Engineer: The target is a DUF1398 domain-containing protein from Actinomycetes, possibly just one domain of it, and the binder is a 76-residue minibinder.

Target: MNSVERLAQAQRHGMHIRPETHGFPYLAEALRLAGVRLIRFDVASGGALYVMDSGVVHQPGGPLHGEPVAVAQFDQQALVSAIDADKAGAITFPEFLRRCWTAGVVGYEVDTIERTCTYFGAPDGRYVESYPAVTLDRLTNPG

Starting binder: MYLLEVQGKIVEITSDIPRYEVELDNGNTAIIENLDYPDDNGEDLFFAYVEDPSGKEVKKGLLLTFDELKEFAKQL

Predicted complex (target, then binder):
């Protein structure tokens, strides 16, 4: 199985196993098991680079804009609100990206080993959050 | 190679066949996918879930070692 196929499989599995709320840690853990070590999202393009043990995969996204637009000033409070809405299952991923863009976020990175998400603006602005370790629930047996 | 029992049926799982569909007594289908990467302990991994006849997921998918897959099958 090549890296593209492995990523697609892991994404599908991660999307199936995650709960509706606070689901990101489960998706990230499924990706980690498949060998994903770092994900770099570009907010405006909706695209991402997945750095895997098996190789690096570029996944295109849905661009937010069809014309040149200015980057907003980095707004940490707006970003945290978008993150909280995402964790609560209140918004879709495309809406999360739109809110990130409006908050001045141009990209973010997920480190699956340290379990961190690092959001950054341009020319400056940075916010780091951690997400919890999870056990992918197997037959409802607690770890 | 693994031998899995699902409601009295024996499913032979081999590395060259990535996906299995097993019809259940109630008309639902158990889907079993054989992954090509292990867990942190080196155990082979499988992804398993259940669909109804319309293809709707009725049992949420799980990532399982083979021992866990055997238990999953017993609960069907």
């Amino acid at each position: 199985m090549n890296s593209v196929e492995r990523l697609a499989q892991a994404q599908r599995h991660g999307m199936h196993i995650r709960p509706e709320t606070h689901g990101f840690p489960y998706l990230a853990e499924a990706l980690r098991l498949a060998g994903v070590r770092l994900i770099r999202f570009d907010v405006a393009s909706g695209g991402a680079l997945y750095v895997m043990d098996s190789g690096v995969v570029h996944q295109p996204g849905g661009p937010l804009h069809g014309e040149p637009v200015a980057v907003a000033q980095f707004d940490q409070q707006a970003l945290v609100s978008a993150i909280d809405a995402d964790k609560a299952g209140a918004i879709t991923f495309p809406e999360f990206l739109r809110r990130c863009w409006t908050a001045g976020v141009v990209g973010y990175e997920v480190d699956t080993i340290e379990r961190t998400c690092t959001y950054f603006g341009a020319p400056d602005g940075r916010y780091v959050e951690s997400y919890p370790a999870v056990t992918l629930d197997r037959l409802t047996n607690p770890g | 190679m693994y031998l899995l029992e699902v409601q009295g049926k024996i499913v032979e799982i081999t590395s060259d066949i990535p996906r299995y569909e097993v019809e259940l007594d109630n008309g639902n289908t158990a889907i079993i996918e054989n992954l090509d990467y292990p867990d942190d302990n080196g155990e082979d991994l499988f992804f398993a879930y259940v669909e109804d006849p319309s293809g709707k997921e009725v049992k949420k998918g799980l990532l399982l070692t083979f021992d866990e897959l055997k238990e999953f099958a017993k609960q069907l």

What is the site like?

Analyst: The target offers a helical face including Arg6, Arg12, His13, His16, Ile17, Arg32 and Leu33, beside loops that include Leu136 to Leu139. All structures and outcomes here are computed, not measured. Each round is compared with the template, the best design so far.

Engineer: What about lysine in place of the binder's helical Glu71, which rests against the target's Leu139?

Analyst: It scores level with the template, which stays. Lysine only grazes Leu139, so neither that contact nor the charge seems to matter much.

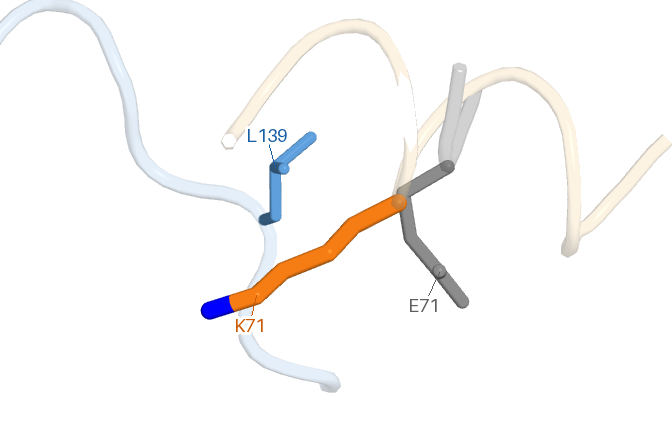
Lysine in place of Glu71 near Leu139, with the old side chain gray, the new one orange and target residues blue. Throughout, dashed lines are the polar contacts of just the one model drawn; only those that persist from model to model count as bonds in the text.

Engineer: And lysine in place of Glu33, with phenylalanine in place of Asp40? Glu33 pairs with the target's Arg12 and hydrogen-bonds to His13; Asp40 pairs with Arg32, near Glu29.

Analyst: That is predicted to bind far worse, with no reliable placement on the target. Losing both acidic partners for the arginines is a plausible cause.

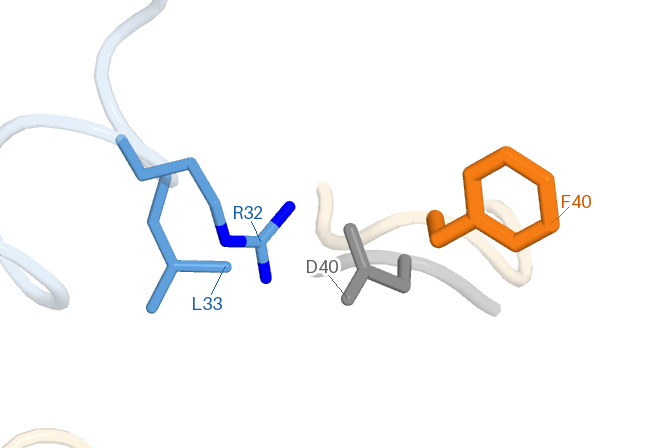
Phenylalanine in place of Asp40, overlaid on the earlier pose near Arg32 and Leu33.

Engineer: Next, glutamine in place of Leu35 and isoleucine in place of Lys60. These loop residues touch the target's His13 and Ile17 respectively, and Lys60 hydrogen-bonds to Arg18's backbone.

Analyst: The variant scores below the template, and its pose is uncertain. Glutamine is less hydrophobic and isoleucine's side chain cannot hydrogen-bond; either could be responsible.

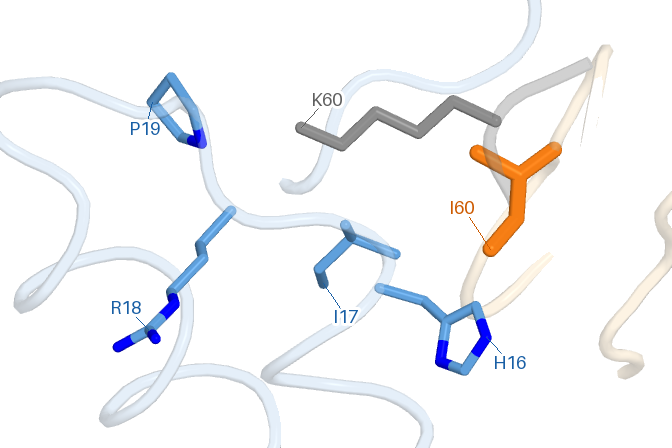
Isoleucine in place of Lys60, overlaid on the earlier pose beside His16 through Pro19.

Engineer: Valine in place of the binder's Ala30, a strand residue without steady contact, and glutamine in place of helical Glu68, which brushes the target's Arg138 and Leu139?

Analyst: This is predicted to bind better and becomes the template. Gln68 lies against the target's Asp137 and hydrogen-bonds to it, while Glu71 loses its hold on Leu139. An amide probably suits Asp137 better than another acid, though Val30, still out of contact, may contribute.

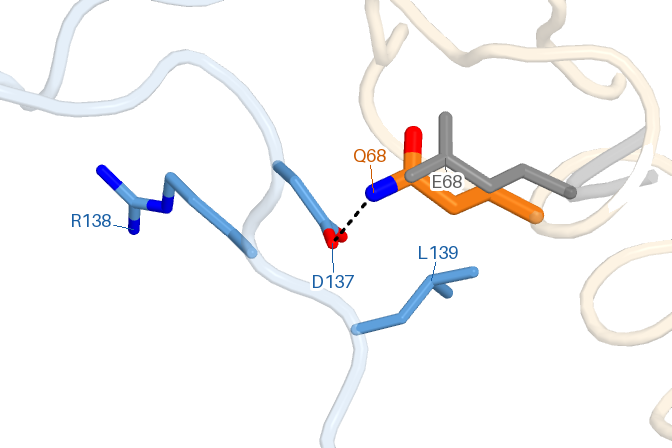
Glutamine in place of Glu68, with Asp137, Arg138 and Leu139.

Engineer: Alanine in place of Pro38 and glutamate in place of Asp40? In that loop, Pro38 skims the target's Leu33 and Asp40 pairs with Arg32.

Analyst: It is less likely to bind, by the model. The pose shifts: Ala38 makes no steady contact, and Glu40 and Asp39 pair with the target's Arg138. The binder's Glu33 and Lys60 lose hydrogen bonds, which the new contacts apparently do not repay.

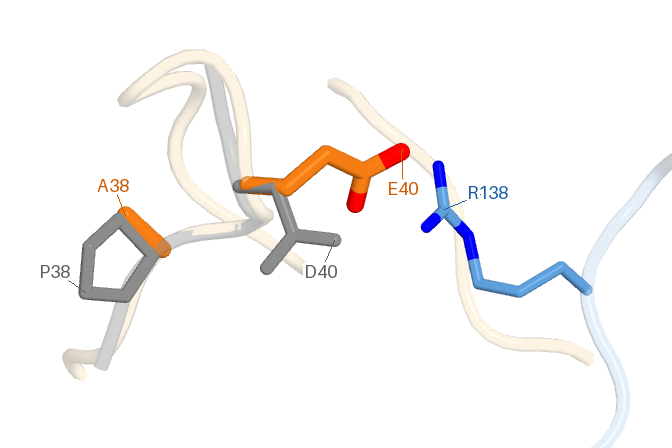
Glutamate in place of Asp40 and alanine in place of Pro38 near Arg138, with the old binder overlaid on the new pose.

Engineer: Now proline in place of Glu33, lysine in place of Leu35 and lysine in place of Glu57. The first two touch the target's His13, Glu33 also pairs with Arg12, and loop residue Glu57 leans on His16 and hydrogen-bonds to it.

Analyst: The set is predicted to be severely damaging, leaving no dependable pose. Proline may disrupt the strand, and the lysines add positive charge near an arginine-rich face.

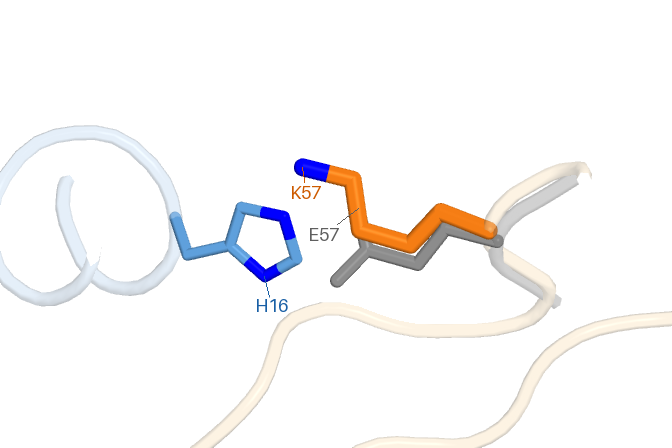
Lysine in place of Glu57, overlaid on the earlier pose near His16.

Engineer: Leucine in place of Lys60 and valine in place of Leu63? Both touch the target's Ile17; Lys60 also bonds to Arg18's backbone, and Leu63 reaches from its strand to Leu136.

Analyst: They score far below the template, and the model cannot place the binder firmly. Leucine forfeits the hydrogen bond, and valine may be too short for the hydrophobic patch.

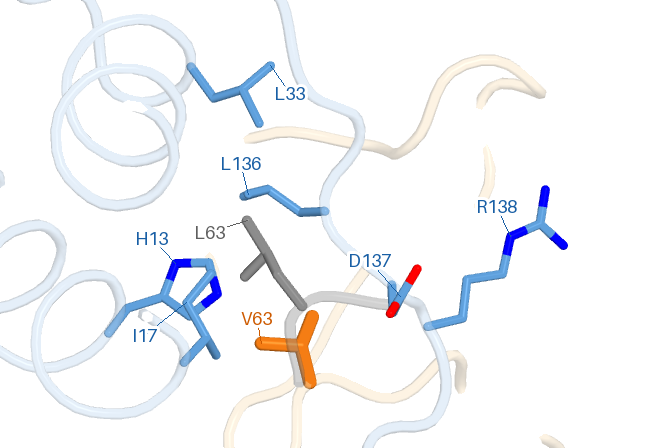
Valine in place of Leu63, with surrounding target residues including Ile17 and Leu136.

Engineer: Aspartate in place of Ser15, isoleucine in place of Val50 and valine in place of Ala73? They sit in a loop, strand and helix, none steadily touching the target.

Analyst: The trio is predicted to be advantageous and carries forward. All remain out of contact, and the binder's Phe72 leaves Leu139, so contacts do not explain the gain.

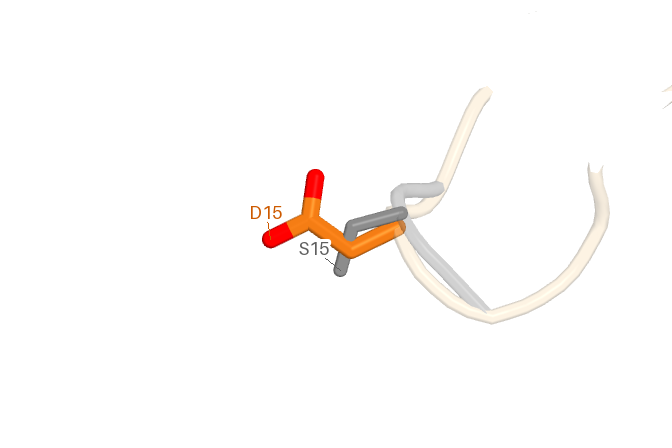
Aspartate in place of Ser15, with no target residue close enough to draw.

Engineer: What of valine in place of Glu57, which touches and hydrogen-bonds to the target's His16?

Analyst: That is predicted to bind far more weakly, with no trustworthy pose. Valine's side chain cannot make that bond, and its branching may suit the loop poorly.

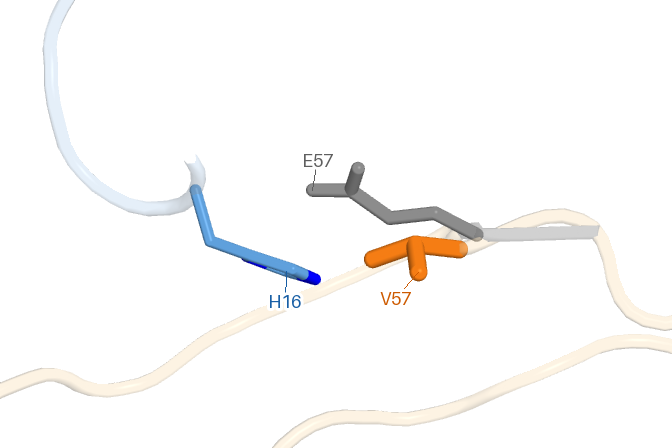
Valine in place of Glu57, overlaid on the earlier pose near His16.

Engineer: Glutamate in place of Asp40, partner of the target's Arg32, and phenylalanine in place of Leu64, a strand residue lying against Asp137?

Analyst: The pair is far less likely to bind, by the model, and the pose is unresolved. Both variants with Glu40 fall short, hinting that length matters alongside charge, but each carries another edit; here the phenylalanine could crowd Asp137.

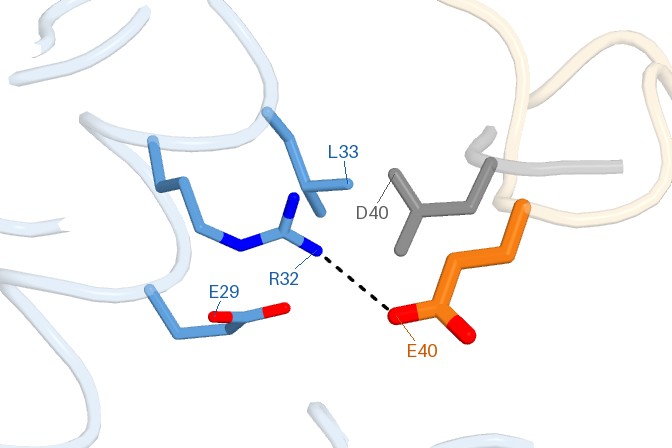
Glutamate in place of Asp40, with Glu29, Arg32 and Leu33.

Engineer: And serine in place of Glu57, the residue bonded to the target's His16?

Analyst: It is predicted to bind far more tightly and becomes the template. Ser57 keeps the hydrogen bond without resting on the histidine, and the binder's Lys60 gains a salt bridge with the target's Glu20. Given the valine result, this position seems to favor a small hydrogen-bonding group; removing the acid may also free Lys60.

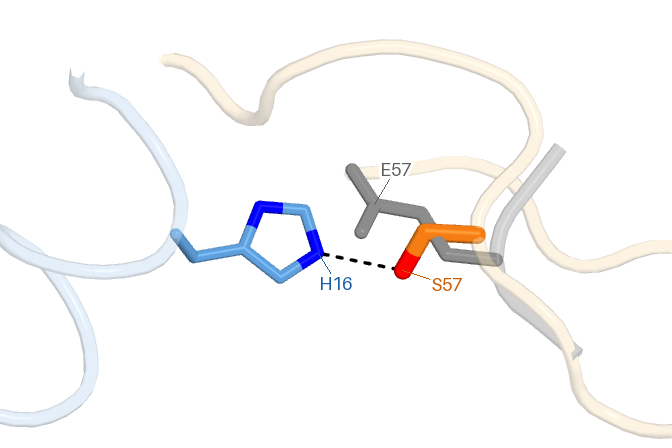
Serine in place of Glu57, beside His16.

Engineer: Asparagine in place of Asp39 and isoleucine in place of Glu71? They only graze the target's Leu33 and Leu139, respectively.

Analyst: These score far below the template. Asn39 hydrogen-bonds to the target's Asp137 and Ile71 settles against Leu139, while the binder's Leu64 loses Asp137. The contacts hardly explain so large a drop, though removing two acids might matter.

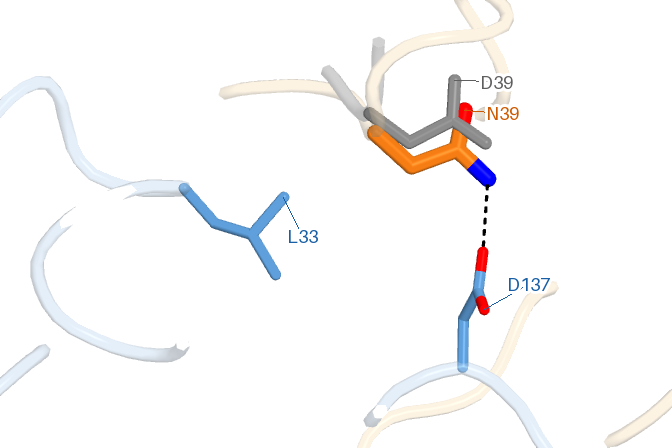
Asparagine in place of Asp39, with Leu33 and Asp137.

Engineer: Lysine in place of Asn34, on a strand, and asparagine in place of Ser54, in a loop? Neither has a steady target contact.

Analyst: This is more likely to bind, by the model, and is the new template. Both stay out of contact, but the binder's Leu62 now meets the target's Asp137, so the effect is probably indirect.

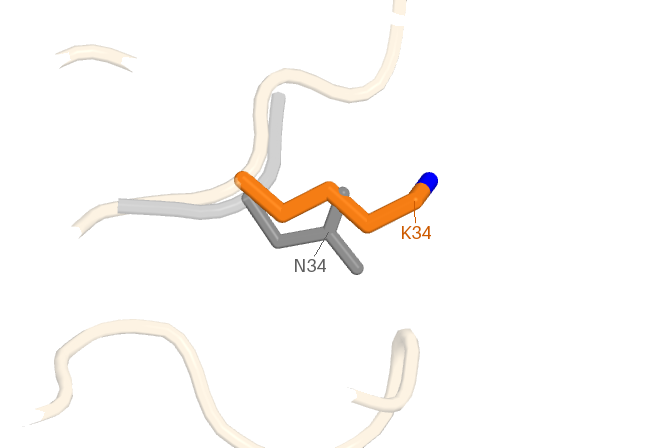
Lysine in place of Asn34, with no target residue near enough to show.

Engineer: Tyrosine in place of Leu35, isoleucine in place of Leu45 and methionine in place of Gly61? In these loops, Leu35 touches the target's His13, Leu45 skims Leu33, and Gly61's backbone hydrogen-bonds to His16.

Analyst: The combination is predicted to bind far worse and finds no convincing pose. Tyrosine or methionine may be too bulky, but no edit is isolated.

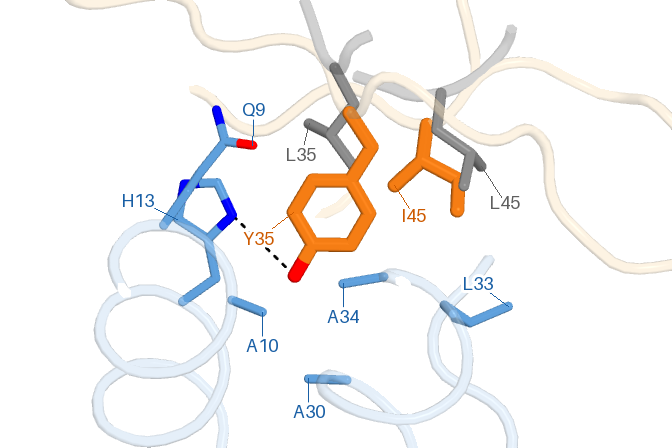
Tyrosine in place of Leu35 and isoleucine in place of Leu45, with target residues including His13 and Leu33.

Engineer: Tyrosine in place of Asp36, the loop partner of the target's Arg6, and glutamine in place of Phe47, whose ring reaches from a strand to His13, His16 and Ile17?

Analyst: That is predicted to be heavily damaging. The pose moves: Tyr36 spreads across the target's Gln9, Ala10, His13, Leu33 and Ala34, and Gln47 hydrogen-bonds to His13. These contacts seemingly cannot replace the salt bridge, the ring and the grip of the binder's Tyr37 on Arg6 and Ala34.

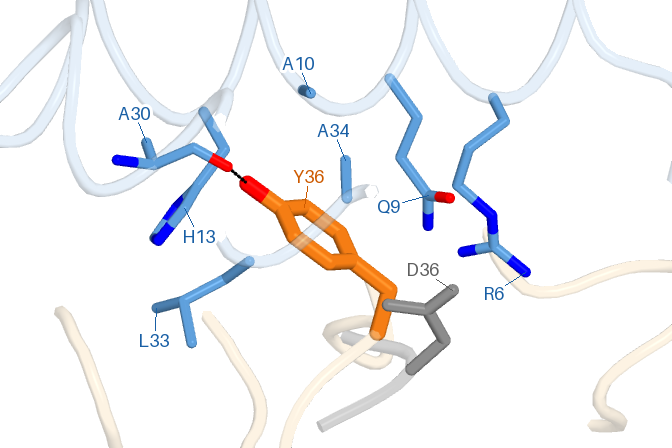
Tyrosine in place of Asp36 near Arg6, His13 and Leu33, with the old binder overlaid on the new pose.

Engineer: Lysine in place of Tyr37, which covers the target's Arg6, Leu33 and Ala34, and isoleucine in place of Leu62, on a strand against Asp137 and Arg138?

Analyst: They score far below the template, with the placement in doubt. Lysine probably loses aromatic packing and repels Arg6, though isoleucine may share the blame.

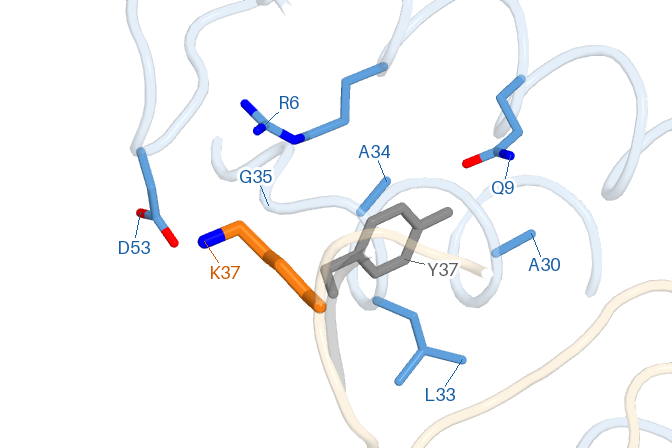
Lysine in place of Tyr37, with target residues including Arg6, Leu33 and Ala34.

Engineer: Which design is best overall?

Analyst: The one carrying Asp15, Val30, Lys34, Ile50, Asn54, Ser57, Gln68 and Val73. It is predicted to bind far better than the start, with a confidently modelled interface.

Final binder: MYLLEVQGKIVEITDDIPRYEVELDNGNTVIIEKLDYPDDNGEDLFFAYIEDPNGKSVKKGLLLTFDQLKEFVKQL

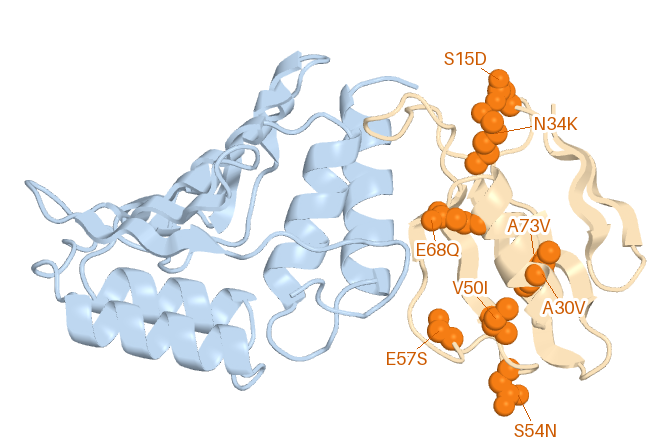
The final complex, with the target pale blue, the binder pale orange and side chains differing from the start as orange spheres.

Engineer: What does this target want from a binder?

Analyst: The predictions favor acids at binder positions 33, 36 and 40, facing the target's Arg12, Arg6 and Arg32, with aspartate apparently preferred at 40. They favor hydrophobic packing from Leu35 and Phe47 on His13, Tyr37 on Leu33 and Ala34, and Leu63 on Ile17 and Leu136. The target's His16 takes hydrogen bonds from a small serine at 57 and Gly61's backbone. Lys60 reaches Arg18's backbone and Glu20, while Leu62, Leu64 and the amide of Gln68 meet Asp137.

They disfavor valine at 57 and, less certainly because those edits come in groups, lysines facing the arginines, hydrophobic replacements for Lys60, and trading away the aromatic rings at 37 and 47.